The starting design is a 64-residue helical minibinder that rests against a TlpA family protein disulfide reductase from Gammaproteobacteria.

Target sequence: MKIFLILVCVLLNSVTHADRLLDPMPRTMSAHEYNLPDLAGKKHKLSDLKGKFVLINFWATSCTICRAELTTLQDMYDQLRHDSEFEIVAIHAGDDLQGVEELLALSPVSYAMLMDMDLELGHWGIPTLPTTYLITPDGMFSYRALGTRVWNAPNMIDFMHQIFDDYHANKAN

Starting binder: QYPFLKNMEPDDRKFAERFFELAERAIEGDTSDEVLDFFFSPENQKRRLEIYKKYGGPLINILQ

This is the structural model for those sequences.
Amino acid sequence: MKIFLILVCVLLNSVTHADRLLDPMPRTMSAHEYNLPDLAGKKHKLSDLKGKFVLINFWATSCTICRAELTTLQDMYDQLRHDSEFEIVAIHAGDDLQGVEELLALSPVSYAMLMDMDLELGHWGIPTLPTTYLITPDGMFSYRALGTRVWNAPNMIDFMHQIFDDYHANKAN
Amino acid sequence: QYPFLKNMEPDDRKFAERFFELAERAIEGDTSDEVLDFFFSPENQKRRLEIYKKYGGPLINILQ
């Protein structure tokens, strides 16, 4: 009995350690709308992605550590998009369109790449780069990452699945 | 401390010092109302951009 309770407590602590991969946000806080061009100039809005989880990554070409994580985001996207309503939106802070095009020619991504040419999204609470927010299907903040992550790490993938499963379990009630 | 802050006008330096204090807390996982209200404030974002236009450089790389 005591040994079994200790093992259960250890397993619960392992789950709470997974929560430290991302910082929880107040779930009553709505994400702001955006209306930003992609590299071809087509405008994209957050509201067009209602019904999906959206991972929003703020980066810049001048940010070396931001550039290094873009491929780990691509691998995570490849793993998650087939069994989840999930999108990644990378938003470049600033007007270096040519720098973004050159980087993507060497390291293509299949998730959305938008340009915040005029730095209009600073009110998204961006203390540093990179900053990443996870937005729920109903448009609410759920998690934040300040600084880089290894997005394709197995524990991150498992944590993302747990977030999706918890959300859908709560909505089924 | 941040040595480049000493070249700022006093009110600009006070804002920048507060900005970096709260940014360090945020990076360590602080999602309190004090931290979130500061960085989600449209008024504070306007202030950040004014400081960027005056001084440029490393502050904007952090502010973005």

Binder helix 3 lies across the target's loops, with L36 on target M25 and P26, F39 on target G125 and P127, and F40 among target M25, M29, H32, W124, G125, Y133 and F141. Helices 2 and 4 and the binder's tail add contacts along the target's 122–129 loop.

Every structure here, like every gain, loss or lack of change, is a computed estimate rather than a measurement. Each round is compared with the baseline, the best design so far, and substitutions are always in the binder.

## Round 1

Q: What does L63Y do in helix 5?

A: It is predicted to be tolerated, and the baseline stays. Leucine only grazes target P127, whereas tyrosine packs against target A93, L119, L121, G122 and I126. The extra contact brings no clear benefit.

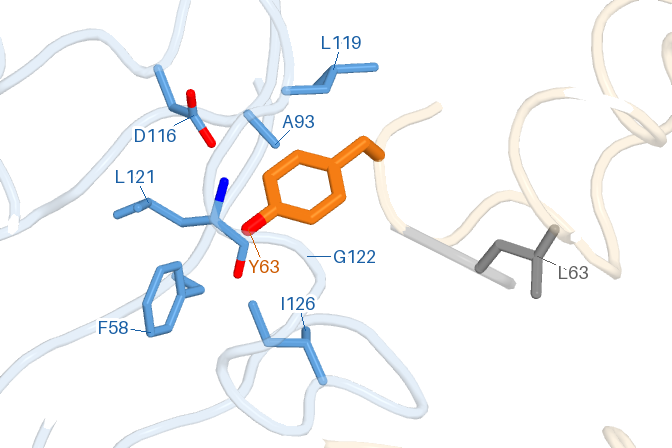
L63Y near target A93, L119, L121, G122 and I126, with the old side chain gray, the new one orange and the target blue. These views use one predicted model apiece and draw its polar contacts as dashes; a bond that most other predictions lack is treated as absent in the text.

## Round 2

Q: How does helix 3 respond to F39W/F40Y?

A: This variant is expected to be a much weaker binder. Both phenylalanines pack against target G125 and its neighbours, and their replacements yield no reliable pose. The larger rings may not fit, though either could be responsible.

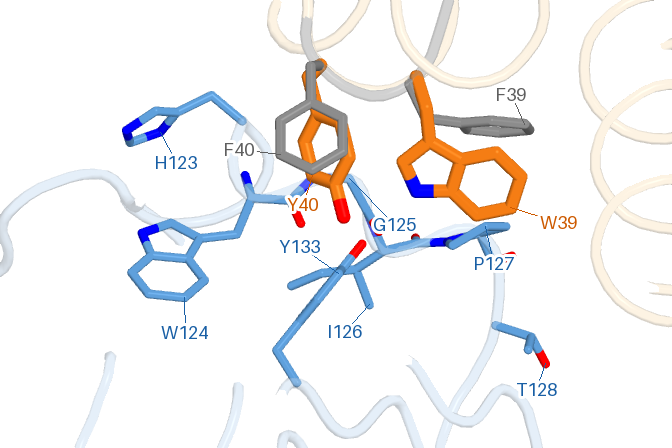
F39W/F40Y laid onto the baseline pose, beside target W124, G125, P127 and Y133.

## Round 3

Q: What about F39L alone?

A: F39L is predicted to diminish binding sharply. Again the binder cannot be placed with confidence. Leucine is hydrophobic too, so target G125 and P127 probably favor the flat face of phenylalanine.

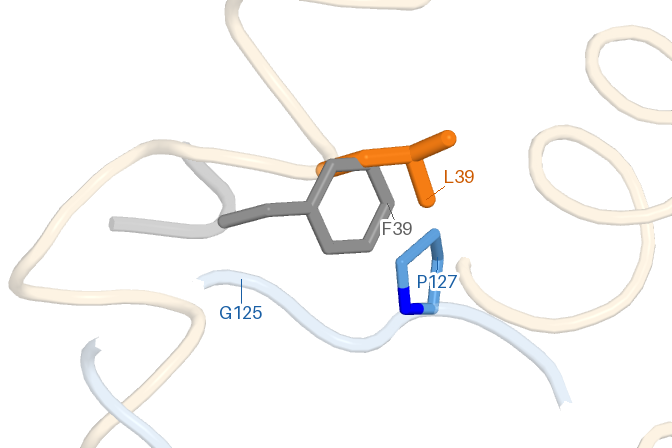
F39L beside target G125 and P127.

## Round 4

Q: What follows from L49G/Q64Y?

A: Little change in binding is predicted, so neither is kept. Position 49 in helix 4 still brushes target L119, while terminal Y64 trades packing on target L129 for glancing contact. The pose shifts, bringing binder A23 and A26 onto target P127 but losing hydrogen bonds to target P24 and R144.

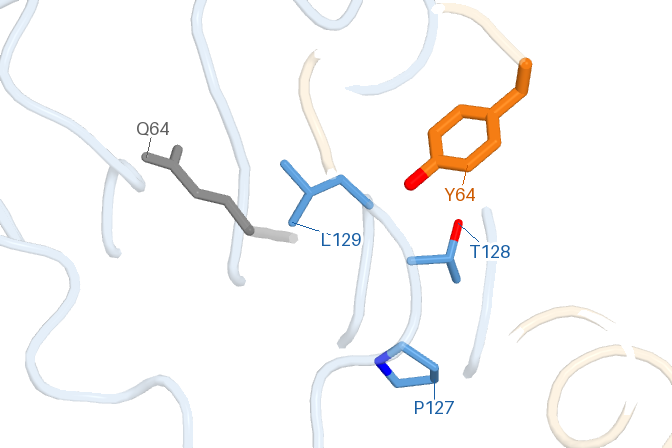
Q64Y near target P127, T128 and L129.

## Round 5

Q: How does L49V fare?

A: It is predicted to boost binding and becomes the baseline. Valine, like leucine, only skims target L119, so local contacts don't explain the gain. Elsewhere, binder A23 and A26 replace F19 on target P127, and binder T31 settles on target P26. The hydrogen bonds to target P24 and R144 disappear.

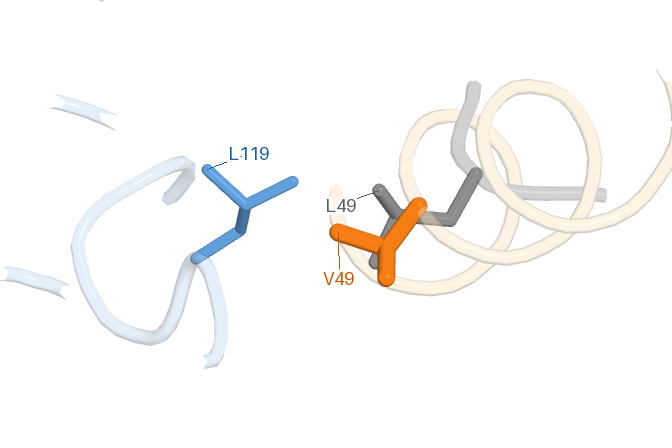
L49V beside target L119.

## Round 6

Q: What does Q45N/R48F do in helix 4?

A: The pair is predicted to be advantageous and joins L49V in the baseline. N45 keeps glutamine's packing on target G122 and H123, and its shorter amide adds a hydrogen bond to the backbone of target L119. F48 gives up arginine's bond to the target I126 backbone and barely meets target L119.

Binder F39 also gains a backbone hydrogen bond with target G125, and binder P42 packs on target H123. Neither substitution can take sole credit.

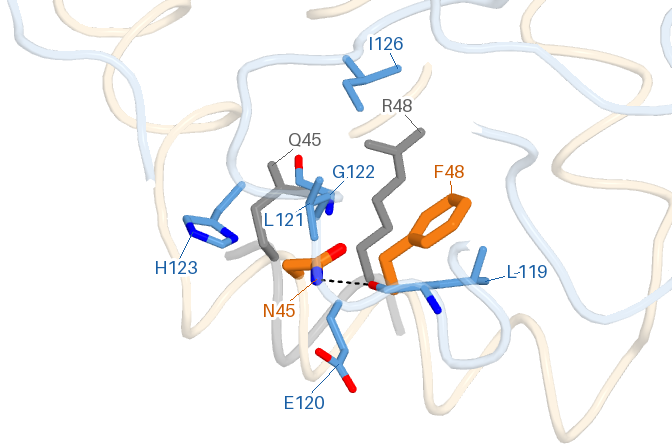
Q45N/R48F near target L119, G122, H123 and I126.

## Round 7

Q: What happens with G57I/I60L in helix 5?

A: Predicted binding is about the same, and the baseline stands. Position 57 makes no lasting target contact either way, and position 60 remains only loosely against target A93 and L129.

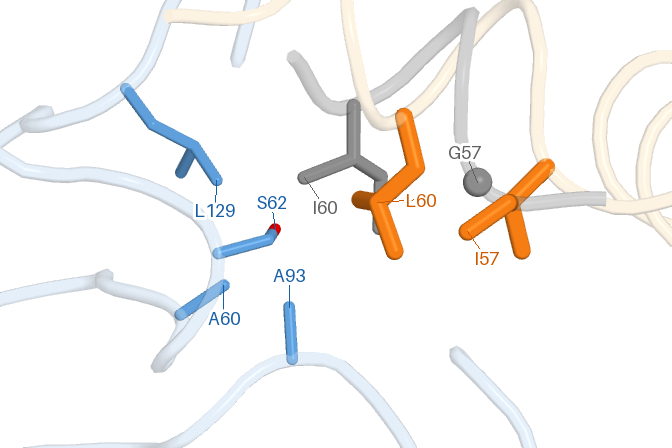
G57I/I60L with target A60, S62, A93 and L129.

## Round 8

Q: And N45L/L63G?

A: Together they are predicted to be highly damaging. Leucine's side chain cannot make the hydrogen bond from N45 to target L119. In this baseline, binder L63 packs on target T128 and L129 and bonds to them through its backbone. Glycine loses all of that, perhaps because it is flexible and has no side chain to anchor it. Either loss could matter.

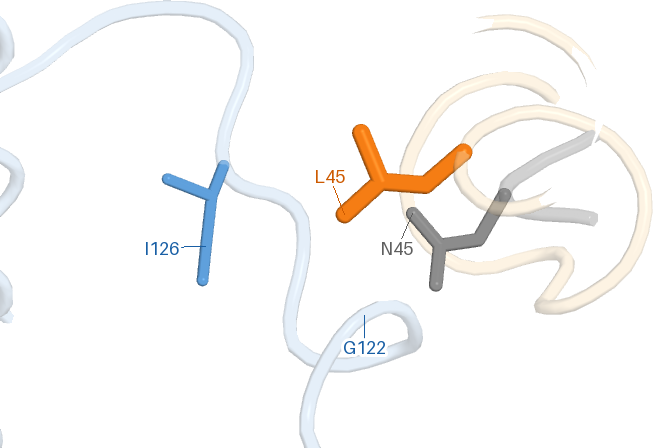
N45L near target G122 and I126.

## Round 9

Q: What does I60L do by itself?

A: The prediction is neutral, so I60 stays. Both isomers only brush target S62 and A93, which suggests that their branching matters little at this edge.

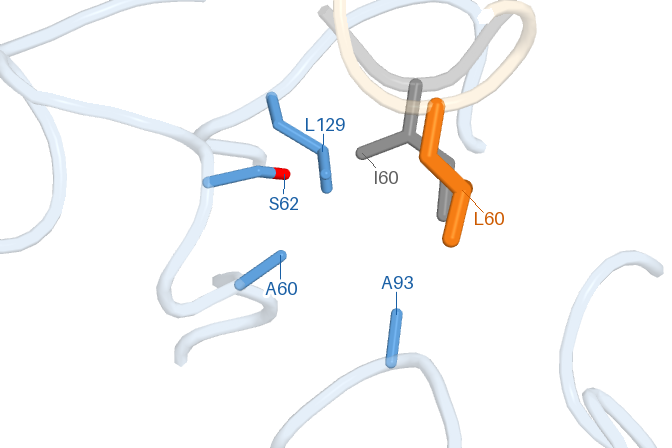
I60L with target A60, S62, A93 and L129.

## Round 10

Q: How does I60R/Q64M compare?

A: It is predicted to be tolerated, without displacing the baseline. R60 just grazes target S62. M64 packs on that serine, replacing glutamine's hydrogen bond to its backbone and packing on target C63 and I65. Binder N61 and L63 lose their hydrogen bonds too, so these tail bonds appear dispensable here.

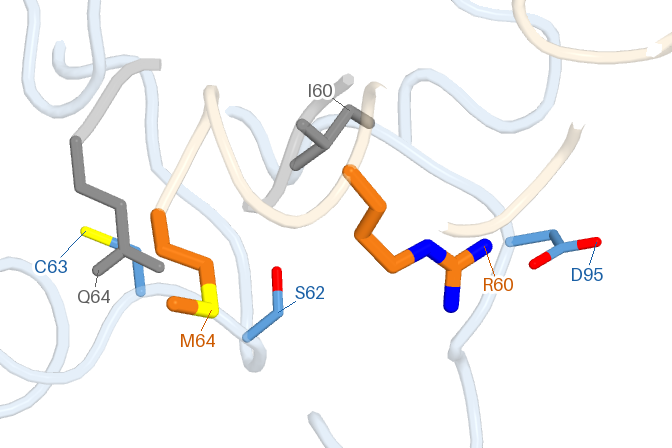
I60R/Q64M near target S62, C63 and D95.

## Round 11

Q: What comes of N45Q/V49L, which restores the starting residues at those positions?

A: A far weaker binder is expected. Q45 still packs on target G122 and H123 but lacks the bond to target L119, and L49 only skims that leucine, where the baseline's valine packs against it. The pose shifts, breaking the salt bridge from binder D33 to target R27. R48F remains, so by itself it does not account for the earlier gains.

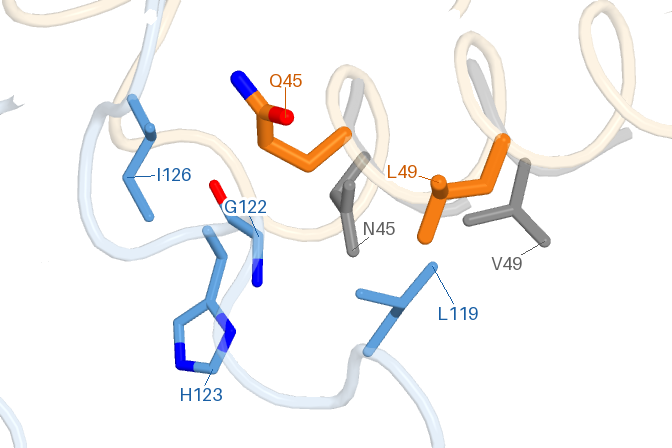
N45Q/V49L near target L119, G122, H123 and I126.

## Round 12

Q: What is the effect of D37H in helix 3?

A: Binding is predicted to diminish. Aspartate forms a salt bridge with target R27, while histidine, lacking the negative charge, makes no stable contact. Binder D33 and L36 also let go of that arginine, suggesting that D37 helps organize the patch.

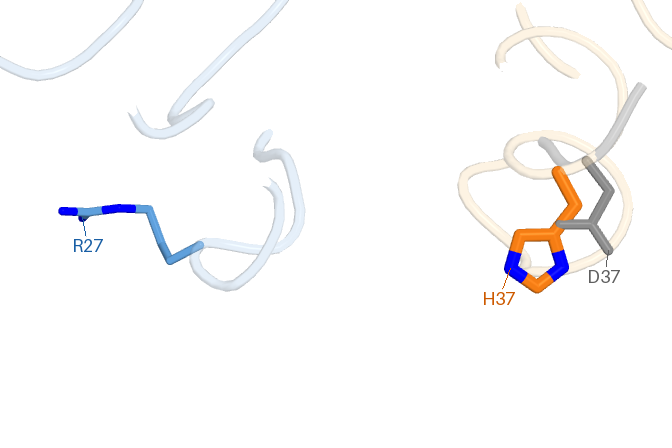
D37H near target R27.

## Round 13

Q: How does A23E/L63V turn out?

A: It is predicted to be very damaging. In helix 2, E23 keeps alanine's contact with target P127 and adds packing and a hydrogen bond on target T128. V63, however, loses leucine's hold on target T128 and L129. Valine may be too short, or a charge beside the proline may be costly.

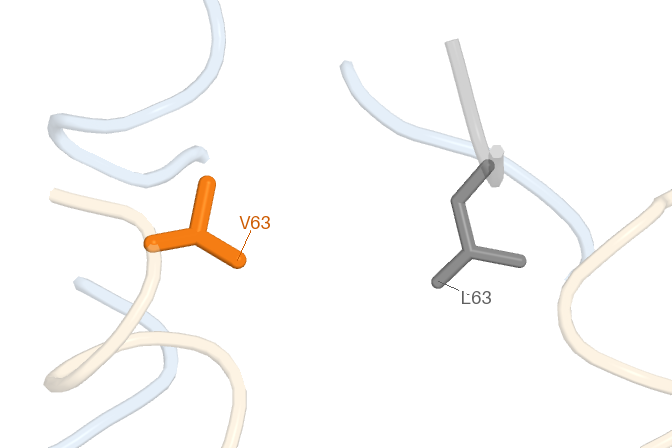
L63V, with no target residue close enough to be drawn.

## Round 14

Q: What about D37E/L63P?

A: This design is expected to be a weaker binder. E37 keeps the charge yet loses the salt bridge to target R27, so length probably matters too. P63, which has no backbone NH to donate, leaves target T128 and L129. The pose shifts and binder I62 moves onto target P127 and T128, without making up the difference.

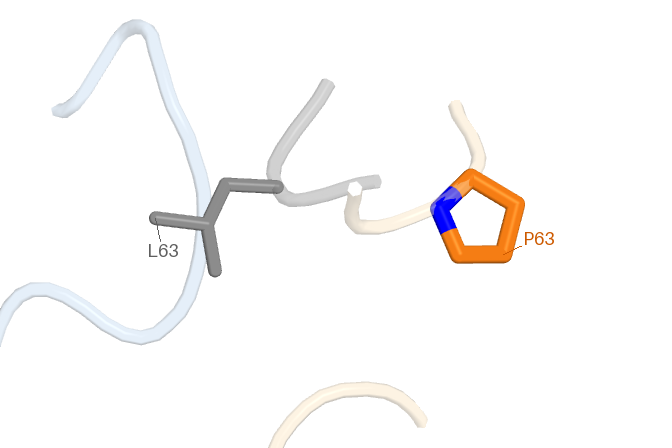
L63P, with no target residue close enough to be drawn.

## Round 15

Q: What does A26G/F39L do?

A: It is predicted to diminish binding greatly, and no dependable pose emerges. Both original side chains pack on target P127. F39L had a similar effect alone on the starting design, so the glycine's share is unclear.

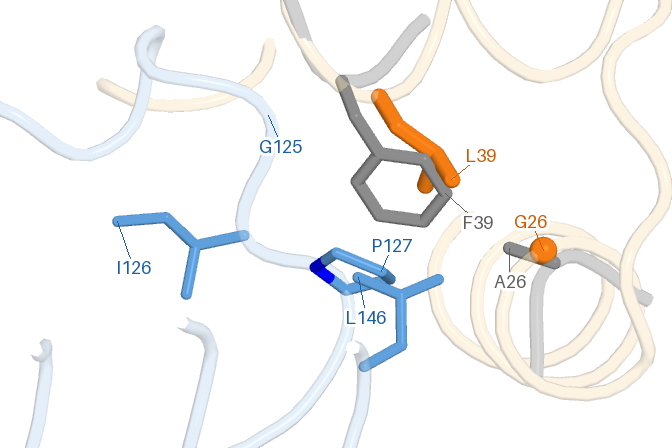
A26G/F39L laid onto the baseline pose, near target G125, I126, P127 and L146.

## Round 16

Q: How does F39M/Y52I perform?

A: The expected result is a much weaker binder. M39 still touches target P127 but loses both packing and the backbone bond at target G125. In helix 4, I52 gives up tyrosine's contact with target L119. The pose shifts, and binder N45 loses its hydrogen bond. Either missing aromatic ring could contribute.

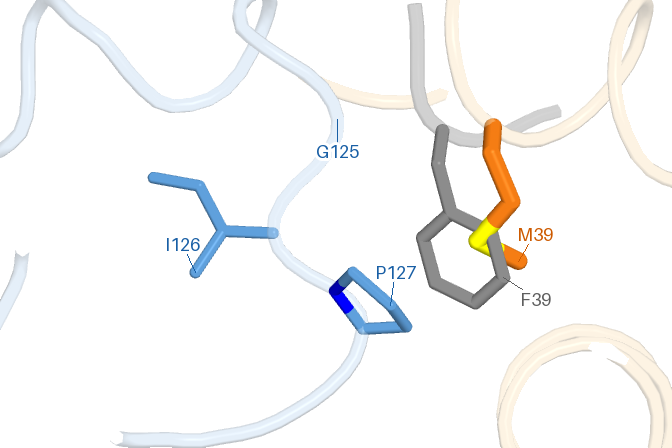
F39M beside target G125, I126 and P127.

## What this target wants

The best design is the round 6 baseline, Q45N/R48F/L49V, which is expected to be a far stronger binder than the start and has a confidently modelled interface.

Final binder: QYPFLKNMEPDDRKFAERFFELAERAIEGDTSDEVLDFFFSPENNKRFVEIYKKYGGPLINILQ

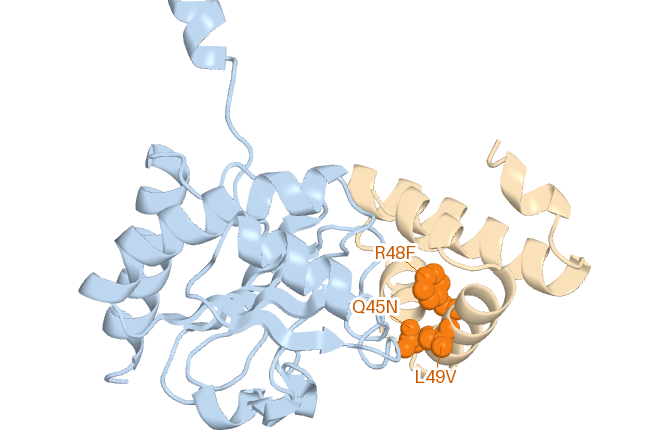
The final complex, with the target pale blue, the binder pale orange and the substituted side chains as orange spheres.

The predictions favor a phenylalanine core, with binder F39 on target G125 and P127 and binder F40 among target M29, H32, W124, Y133 and F141. Every variant replacing F39 fares much worse, although F40 is never changed alone. Binder A23 and A26 offer small nonpolar surfaces to target P127.

Around target L119, the favored combination is a short amide at binder position 45, valine at 49 and tyrosine at 52. Target R27 pairs with binder D33 and D37, and position 37 seems to need aspartate's length as well as its charge.

In the final pose, the predictions also favor binder L63 against target T128 and L129. They argue against glycine, valine or proline there, though each comes with a second substitution. Binder positions 57, 60 and 64 accept the changes tried, and extra contacts alone are no guarantee of stronger predicted binding.